# Mutating a minibinder against ErpA

The target, iron-sulfur cluster insertion protein ErpA from Eubacteriales: MNIEIKQGVKEYLNKRNVQDIYIKMDNRGGCCSGPVYVPVVKVGKPSYINMYDFFIKDEITVYVPKKMNNEEIKDITIKLRNILGYKSLIVNGVLAYKEKNWEKKKY

The starting design, a 93-residue minibinder: GDEELAAELKREAGGDYSKEEKNFFREAHQLLRYAMGVESKDDLNELRFFLSGYIADVEAAAEAGRLSEKVARKNFRAYRHIKRKLDRKLAQH

Structure prediction before any mutation:
Amino acid sequence: MNIEIKQGVKEYLNKRNVQDIYIKMDNRGGCCSGPVYVPVVKVGKPSYINMYDFFIKDEITVYVPKKMNNEEIKDITIKLRNILGYKSLIVNGVLAYKEKNWEKKKY
Amino acid sequence: GDEELAAELKREAGGDYSKEEKNFFREAHQLLRYAMGVESKDDLNELRFFLSGYIADVEAAAEAGRLSEKVARKNFRAYRHIKRKLDRKLAQH
Repeated sequence: MNIEIKQGVKEYLNKRNVQDIYIKMDNRGGCCSGPVYVPVVKVGKPSYINMYDFFIKDEITVYVPKKMNNEEIKDITIKLRNILGYKSLIVNGVLAYKEKNWEKKKY
Repeated sequence: GDEELAAELKREAGGDYSKEEKNFFREAHQLLRYAMGVESKDDLNELRFFLSGYIADVEAAAEAGRLSEKVARKNFRAYRHIKRKLDRKLAQH
């Protein structure tokens, strides 16, 4: 797995006096479609740190969920987004995930 | 209950199984322990995401013949228990 940190991300984190980020699979699903998990970037360490792998790039620790990849993920990019002065971090290279109905298995 | 299932999963993780099968039991035990202690909505949703990943991994390993049917059934039973617990706690929010 390769992690790329784009320009501006380190400065964004330095202003907040942190060096850690994690990729959270955020539940965006409605009641009729079931959970749909989309990747978002959070500042800081995750609560269940043992369920994450971590990678250090450019003095930034990036926590990545161990169970994120039902498809091969090779390259992850962390970017600074600036929309009308509102800055946030985003991630590319991680797909949204819809929870499957596993309870219908013969087990 | 929770403690009985946790003790079973911990015992199975030390049992006479393949390395991969033992790891599945170890991971199920860890997830159950987290589910027992978590109360916040954000953390509950995060654990439900991790549960879906564990289920997918057991399905793939079973289809590939890397898990016996017995091991797969024990893990799915544990996952049903964990899912019911997470869903019950989420319904309280």

The binder meets ErpA with helices 2, 3 and 4. Helices 2 and 3 face target Tyr48, Met51 and Lys67, and helix 3 also covers target Met25, Tyr37 and Tyr97. Helix 4 lies along target Trp102, Glu103 and Tyr107.

All structures and outcomes here are computed predictions, not experimental measurements. Each mutant is made from, and compared with, the best binder so far, called the incumbent.

1. The first mutant combines D43V and R80M. Binder Asp43 touches and hydrogen-bonds to target Tyr48, while binder Arg80 rests against target Trp102 and bonds to the backbone of Tyr107. Predicted binding is reduced. Both replacements keep their aromatic neighbors but lose the hydrogen bonds, and either loss could be responsible.

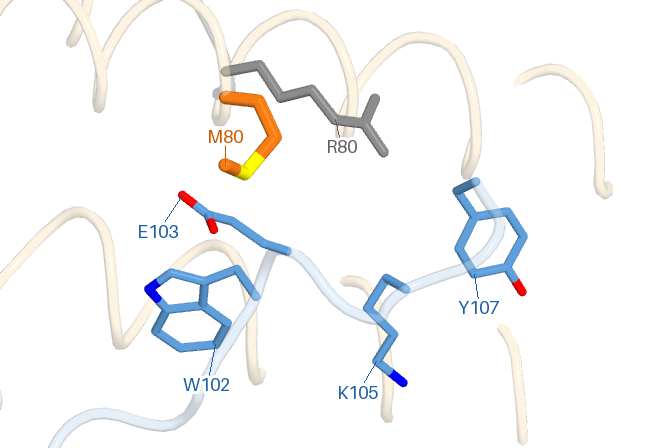
R80M is shown with the old side chain gray, the new one orange, and target Trp102, Glu103, Lys105 and Tyr107 blue. In every panel, a dashed line is a polar contact in that particular model; the text goes by what most predictions agree on, which may be fewer bonds.

2. D42A shortens a helix 3 aspartate that only grazes target Lys24. Predicted binding is essentially unchanged, and the starting design remains the incumbent. Alanine is just as marginal a contact, suggesting that the charge contributes little at this stage.

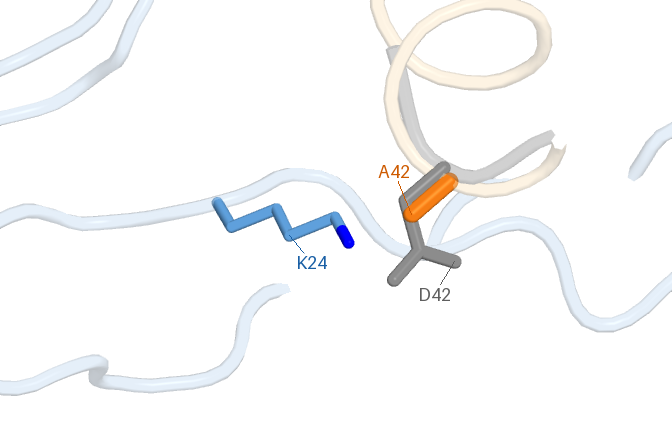
D42A is shown beside target Lys24.

3. I55H replaces a helix 3 isoleucine that leans on target Trp102. The mutation reduces predicted binding. Histidine finds no stable partner, and binder Tyr54 and Ala72 also lose contacts. The tryptophan ring probably prefers a nonpolar neighbor here.

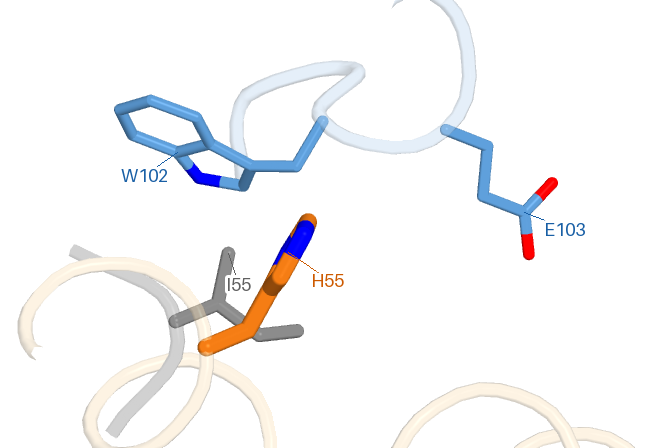
I55H is shown with target Trp102 and Glu103.

4. G37T alters a helix 2 glycine with no lasting target contact, and S52A alters a helix 3 serine lying against target Tyr97. Together they reduce predicted binding. Threonine stays clear of the target and alanine still meets the tyrosine, so the contacts explain little and neither mutation can be singled out.

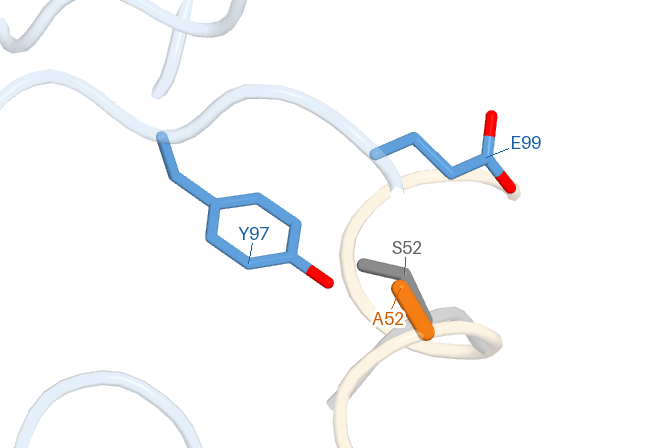
S52A is shown near target Tyr97 and Glu99.

5. E59A comes with A72V. Binder Glu59, on helix 3, skims target Trp102 and Lys105, while binder Ala72, on helix 4, touches target Tyr107. Predicted binding is greatly improved, and this mutant becomes the incumbent. Binder Ala59 and Tyr79 now settle against target Trp102, and binder Val72 holds target Tyr107. Elsewhere, binder Asp43 gains a hydrogen bond to target Ser47, although binder Tyr54 and Arg80 lose some packing. A more nonpolar surface plausibly suits both target rings, but each mutation's share is unknown.

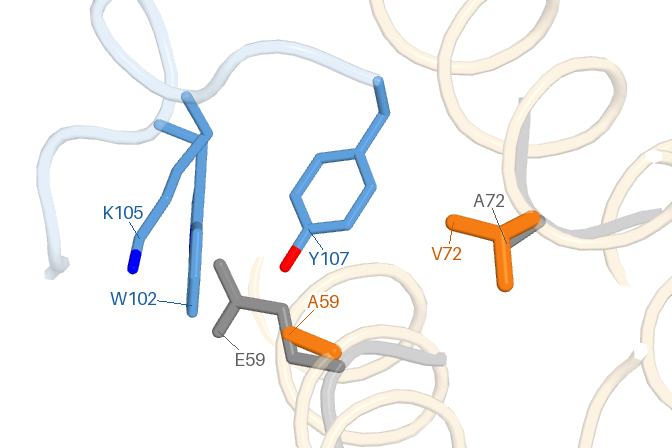
E59A and A72V are shown with target Trp102, Lys105 and Tyr107.

6. Y54E replaces a helix 3 tyrosine that now only brushes target Lys67. The result is reduced predicted binding. Glutamate forms a salt bridge with the lysine, but binder Gln30, Ser52 and Ala59 lose packing, while binder Arg80 and Lys83 gain it. Binder Glu27 and Asp57 already pair with this lysine, so another acid may add little.

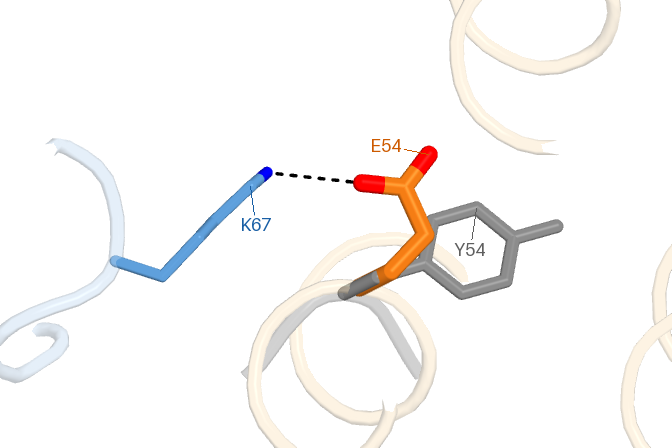
Y54E is shown beside target Lys67.

7. Q30E puts a charge on helix 2, where glutamine lies against target Met51. Predicted binding is about the same, so the incumbent stays. Glutamate keeps that contact and adds a hydrogen bond to target Asn50, which perhaps only repays the cost of drawing a charge away from water.

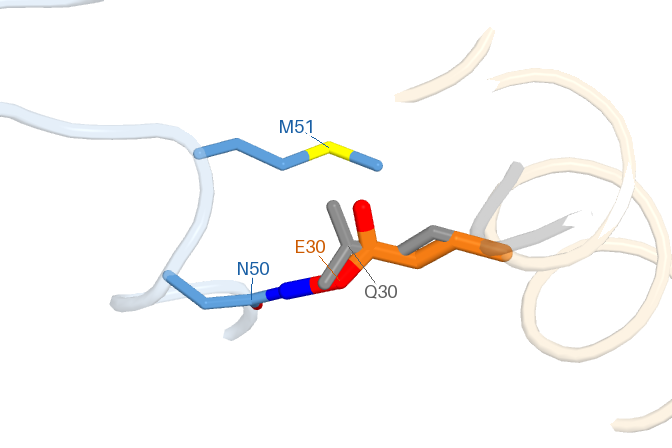
Q30E is shown with target Asn50 and Met51.

8. Q30M changes the same glutamine beside target Met51, and F49W enlarges a helix 3 phenylalanine nestled among target Met25, Tyr37, Lys67 and Tyr97. For this pair, predicted binding is reduced. Methionine keeps the glutamine's contact, while tryptophan trades target Lys67 for Pro65, and binder Ser52 loses its hydrogen bond to target Tyr97. The larger ring may fit poorly, though it is not tested alone.

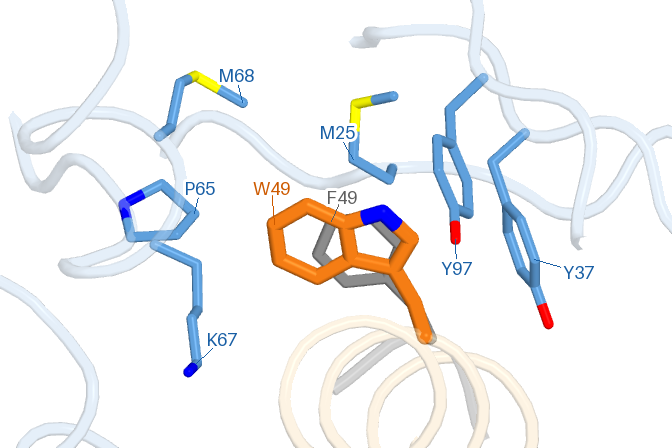
F49W is shown among target Met25, Tyr37, Pro65, Lys67 and Tyr97.

9. F76V removes a helix 4 ring that spans target Trp102 and Tyr107. This reduces predicted binding. Valine reaches only the tyrosine and is probably too short to bridge the two.

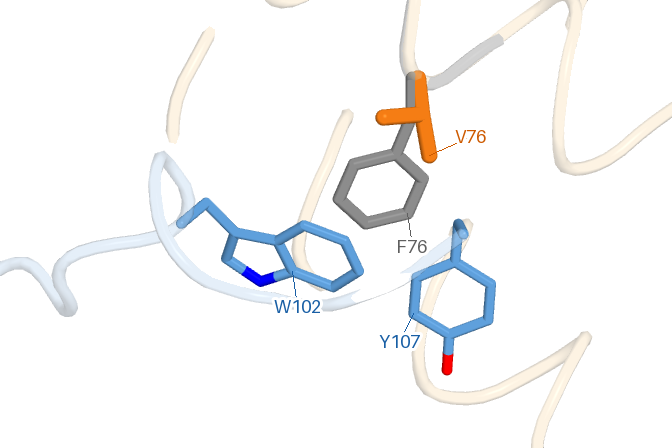
F76V is shown with target Trp102 and Tyr107.

10. V38A trims a valine in the loop between helices 2 and 3, at the fringe of target Tyr48. Predicted binding is improved, and the mutation joins E59A and A72V in the incumbent. Alanine is equally peripheral and binder Gln30 loses its packing against target Met51, so the contacts do not explain the gain.

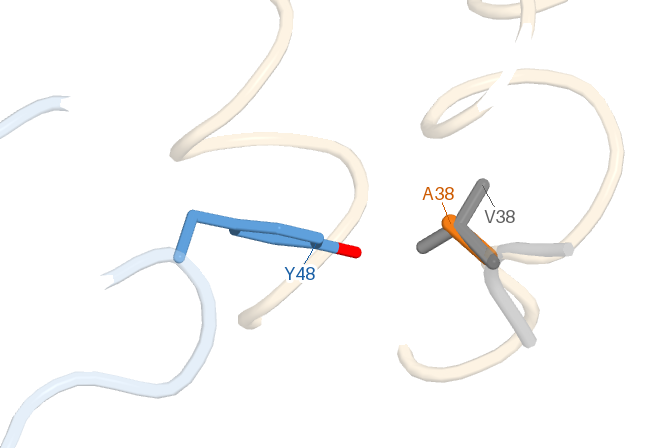
V38A is shown near target Tyr48.

11. G15K changes a loop glycine with no steady partner on the target, and K83R changes a helix 4 lysine salt-bridged to target Glu103. With predicted binding effectively unchanged, neither is kept. Binder Lys15 stays unengaged, while the arginine pairs with both target Glu99 and Glu103. An extra salt bridge may be worth little where water competes for the charges.

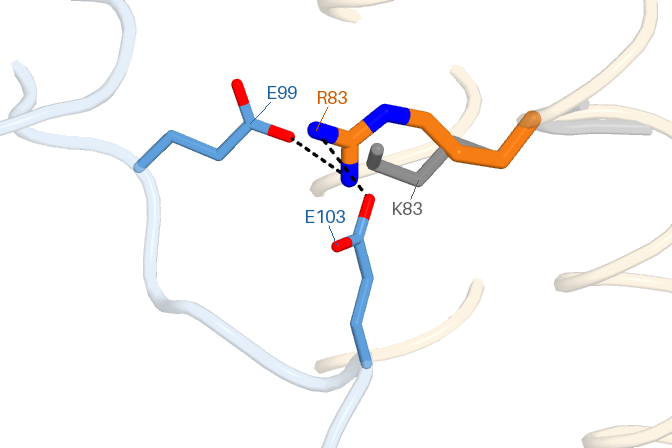
K83R is shown with target Glu99 and Glu103.

12. F49E and K83N replace the phenylalanine among target Met25, Tyr37, Lys67 and Tyr97 and the lysine paired with target Glu103. Predicted binding is sharply reduced. The glutamate hydrogen-bonds to the backbone of target Met25 but leaves Lys67 and Tyr97, and the asparagine offers only a hydrogen bond. Binder Asp42, Asn45 and Arg48 lose polar contacts, though binder Arg84 takes over the bridge to target Glu103. A charge in a largely nonpolar pocket is a likely cause, but the two mutations are not separated.

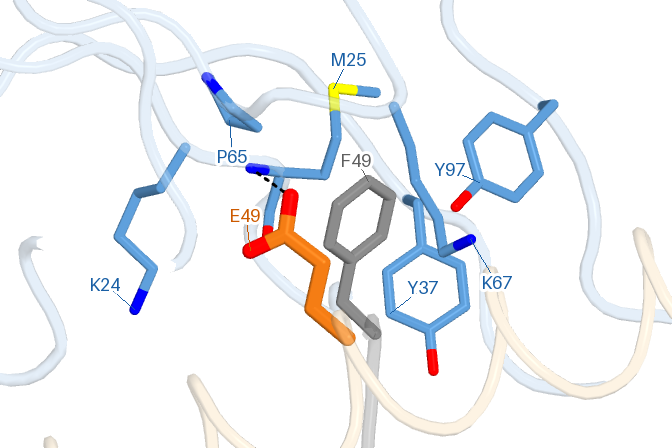
F49E is shown among target Met25, Tyr37, Lys67 and Tyr97.

13. D43W replaces the helix 3 aspartate that bonds to target Ser47 and touches Tyr48. A large reduction in predicted binding follows. Tryptophan retains both interactions, so the contacts give no clear reason. Taken with the mutant containing D43V, this suggests a preference for a small, acidic side chain.

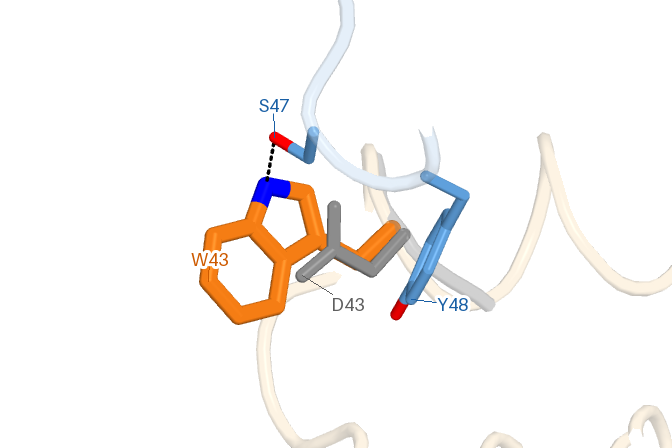
D43W is shown with target Ser47 and Tyr48.

14. A56L enlarges a helix 3 alanine in glancing contact with target Trp102. It leaves predicted binding about the same and is not carried forward. Leucine reaches target Tyr97, so there seems to be room here but little reward for filling it.

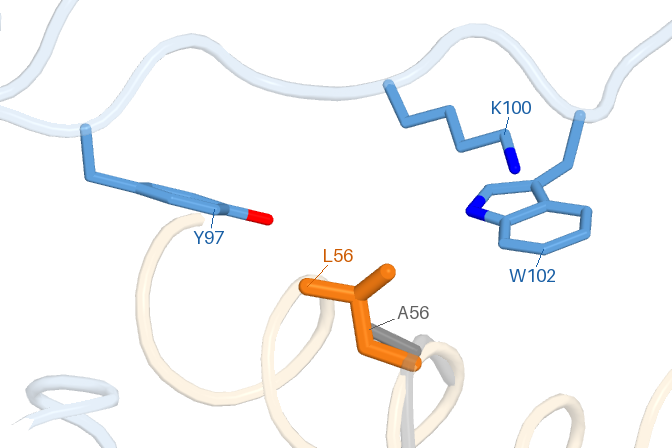
A56L is shown near target Tyr97, Lys100 and Trp102.

15. E27W removes a helix 2 glutamate that forms a salt bridge with target Lys67. Here predicted binding is reduced. Tryptophan lies against target Met51 instead, and binder Asp57 also loses its bridge to the lysine. The added nonpolar contact apparently cannot replace the charge pairing.

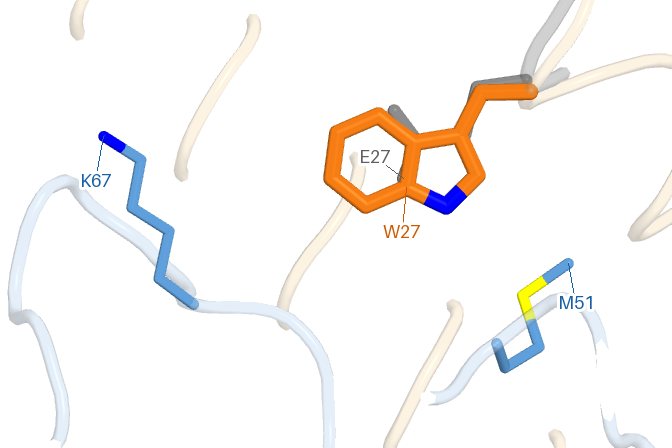
E27W is shown with target Met51 and Lys67.

16. Q30E returns alongside R73P. Binder Gln30 now only skirts target Asn50 and Met51, and binder Arg73, on helix 4, hardly reaches target Tyr107. Predicted binding shows no clear change, and the incumbent stands. Both new residues remain marginal, which may explain the tolerance, although proline often disturbs a helix.

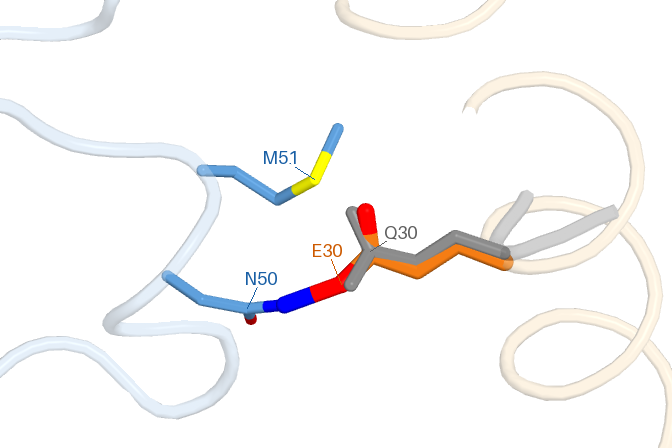
Q30E is shown near target Asn50 and Met51.

17. D57A removes the helix 3 aspartate paired with target Lys67. Predicted binding is greatly reduced. Alanine scarcely reaches the lysine, binder Phe50 slips from target Pro65, and binder Asp43 loses its bond to target Ser47. The missing salt bridge is the likeliest cause.

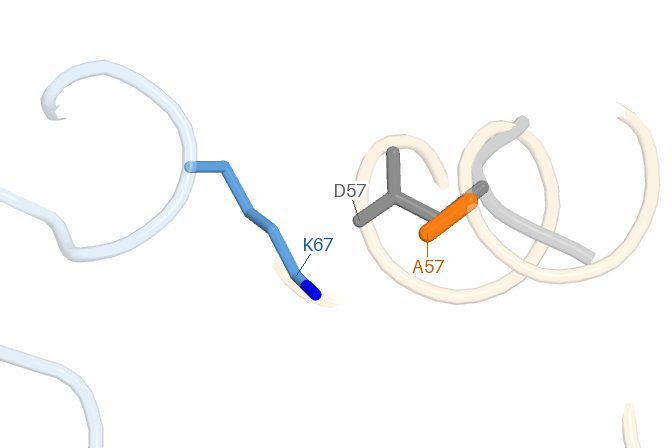
D57A is shown beside target Lys67.

The best design overall is mutant 10, which carries V38A, E59A and A72V. Its predicted binding is greatly improved over the start, and its interface is modelled with confidence.

Final sequence: GDEELAAELKREAGGDYSKEEKNFFREAHQLLRYAMGAESKDDLNELRFFLSGYIADVAAAAEAGRLSEKVVRKNFRAYRHIKRKLDRKLAQH

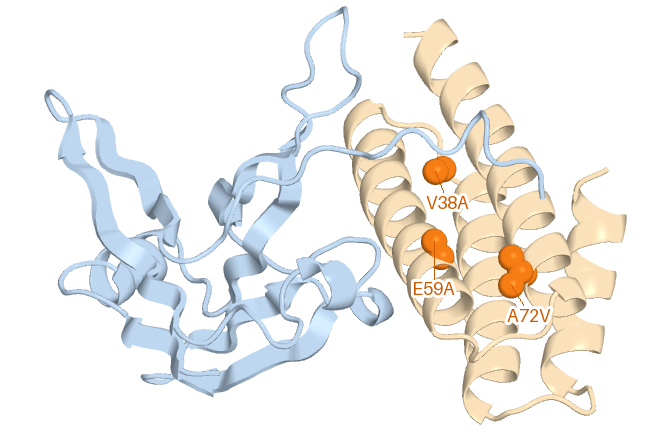
The final complex is shown with the target pale blue, the binder pale orange, and the side chains changed by V38A, E59A and A72V as orange spheres.

Against this target, the predictions favor acids at binder positions 27 and 57 to pair with target Lys67, and a small acid at binder position 43 beside target Ser47 and Tyr48. They favor phenylalanine at binder position 49, among target Met25, Tyr37 and Tyr97, though that evidence comes from double mutants. Around target Trp102 and Tyr107, they prefer a nonpolar face built from binder Ile55, Phe76 and the jointly introduced Ala59 and Val72. Alanine is also preferred to valine at binder position 38, for no evident reason.

The predictions disfavor a polar residue at binder position 55, a short one at 76, another acid at 54, and tryptophan at 27 or 43. Extra contacts from binder positions 30, 56 and 83 bring no clear predicted gain, so a new contact is best judged by what happens to the whole interface.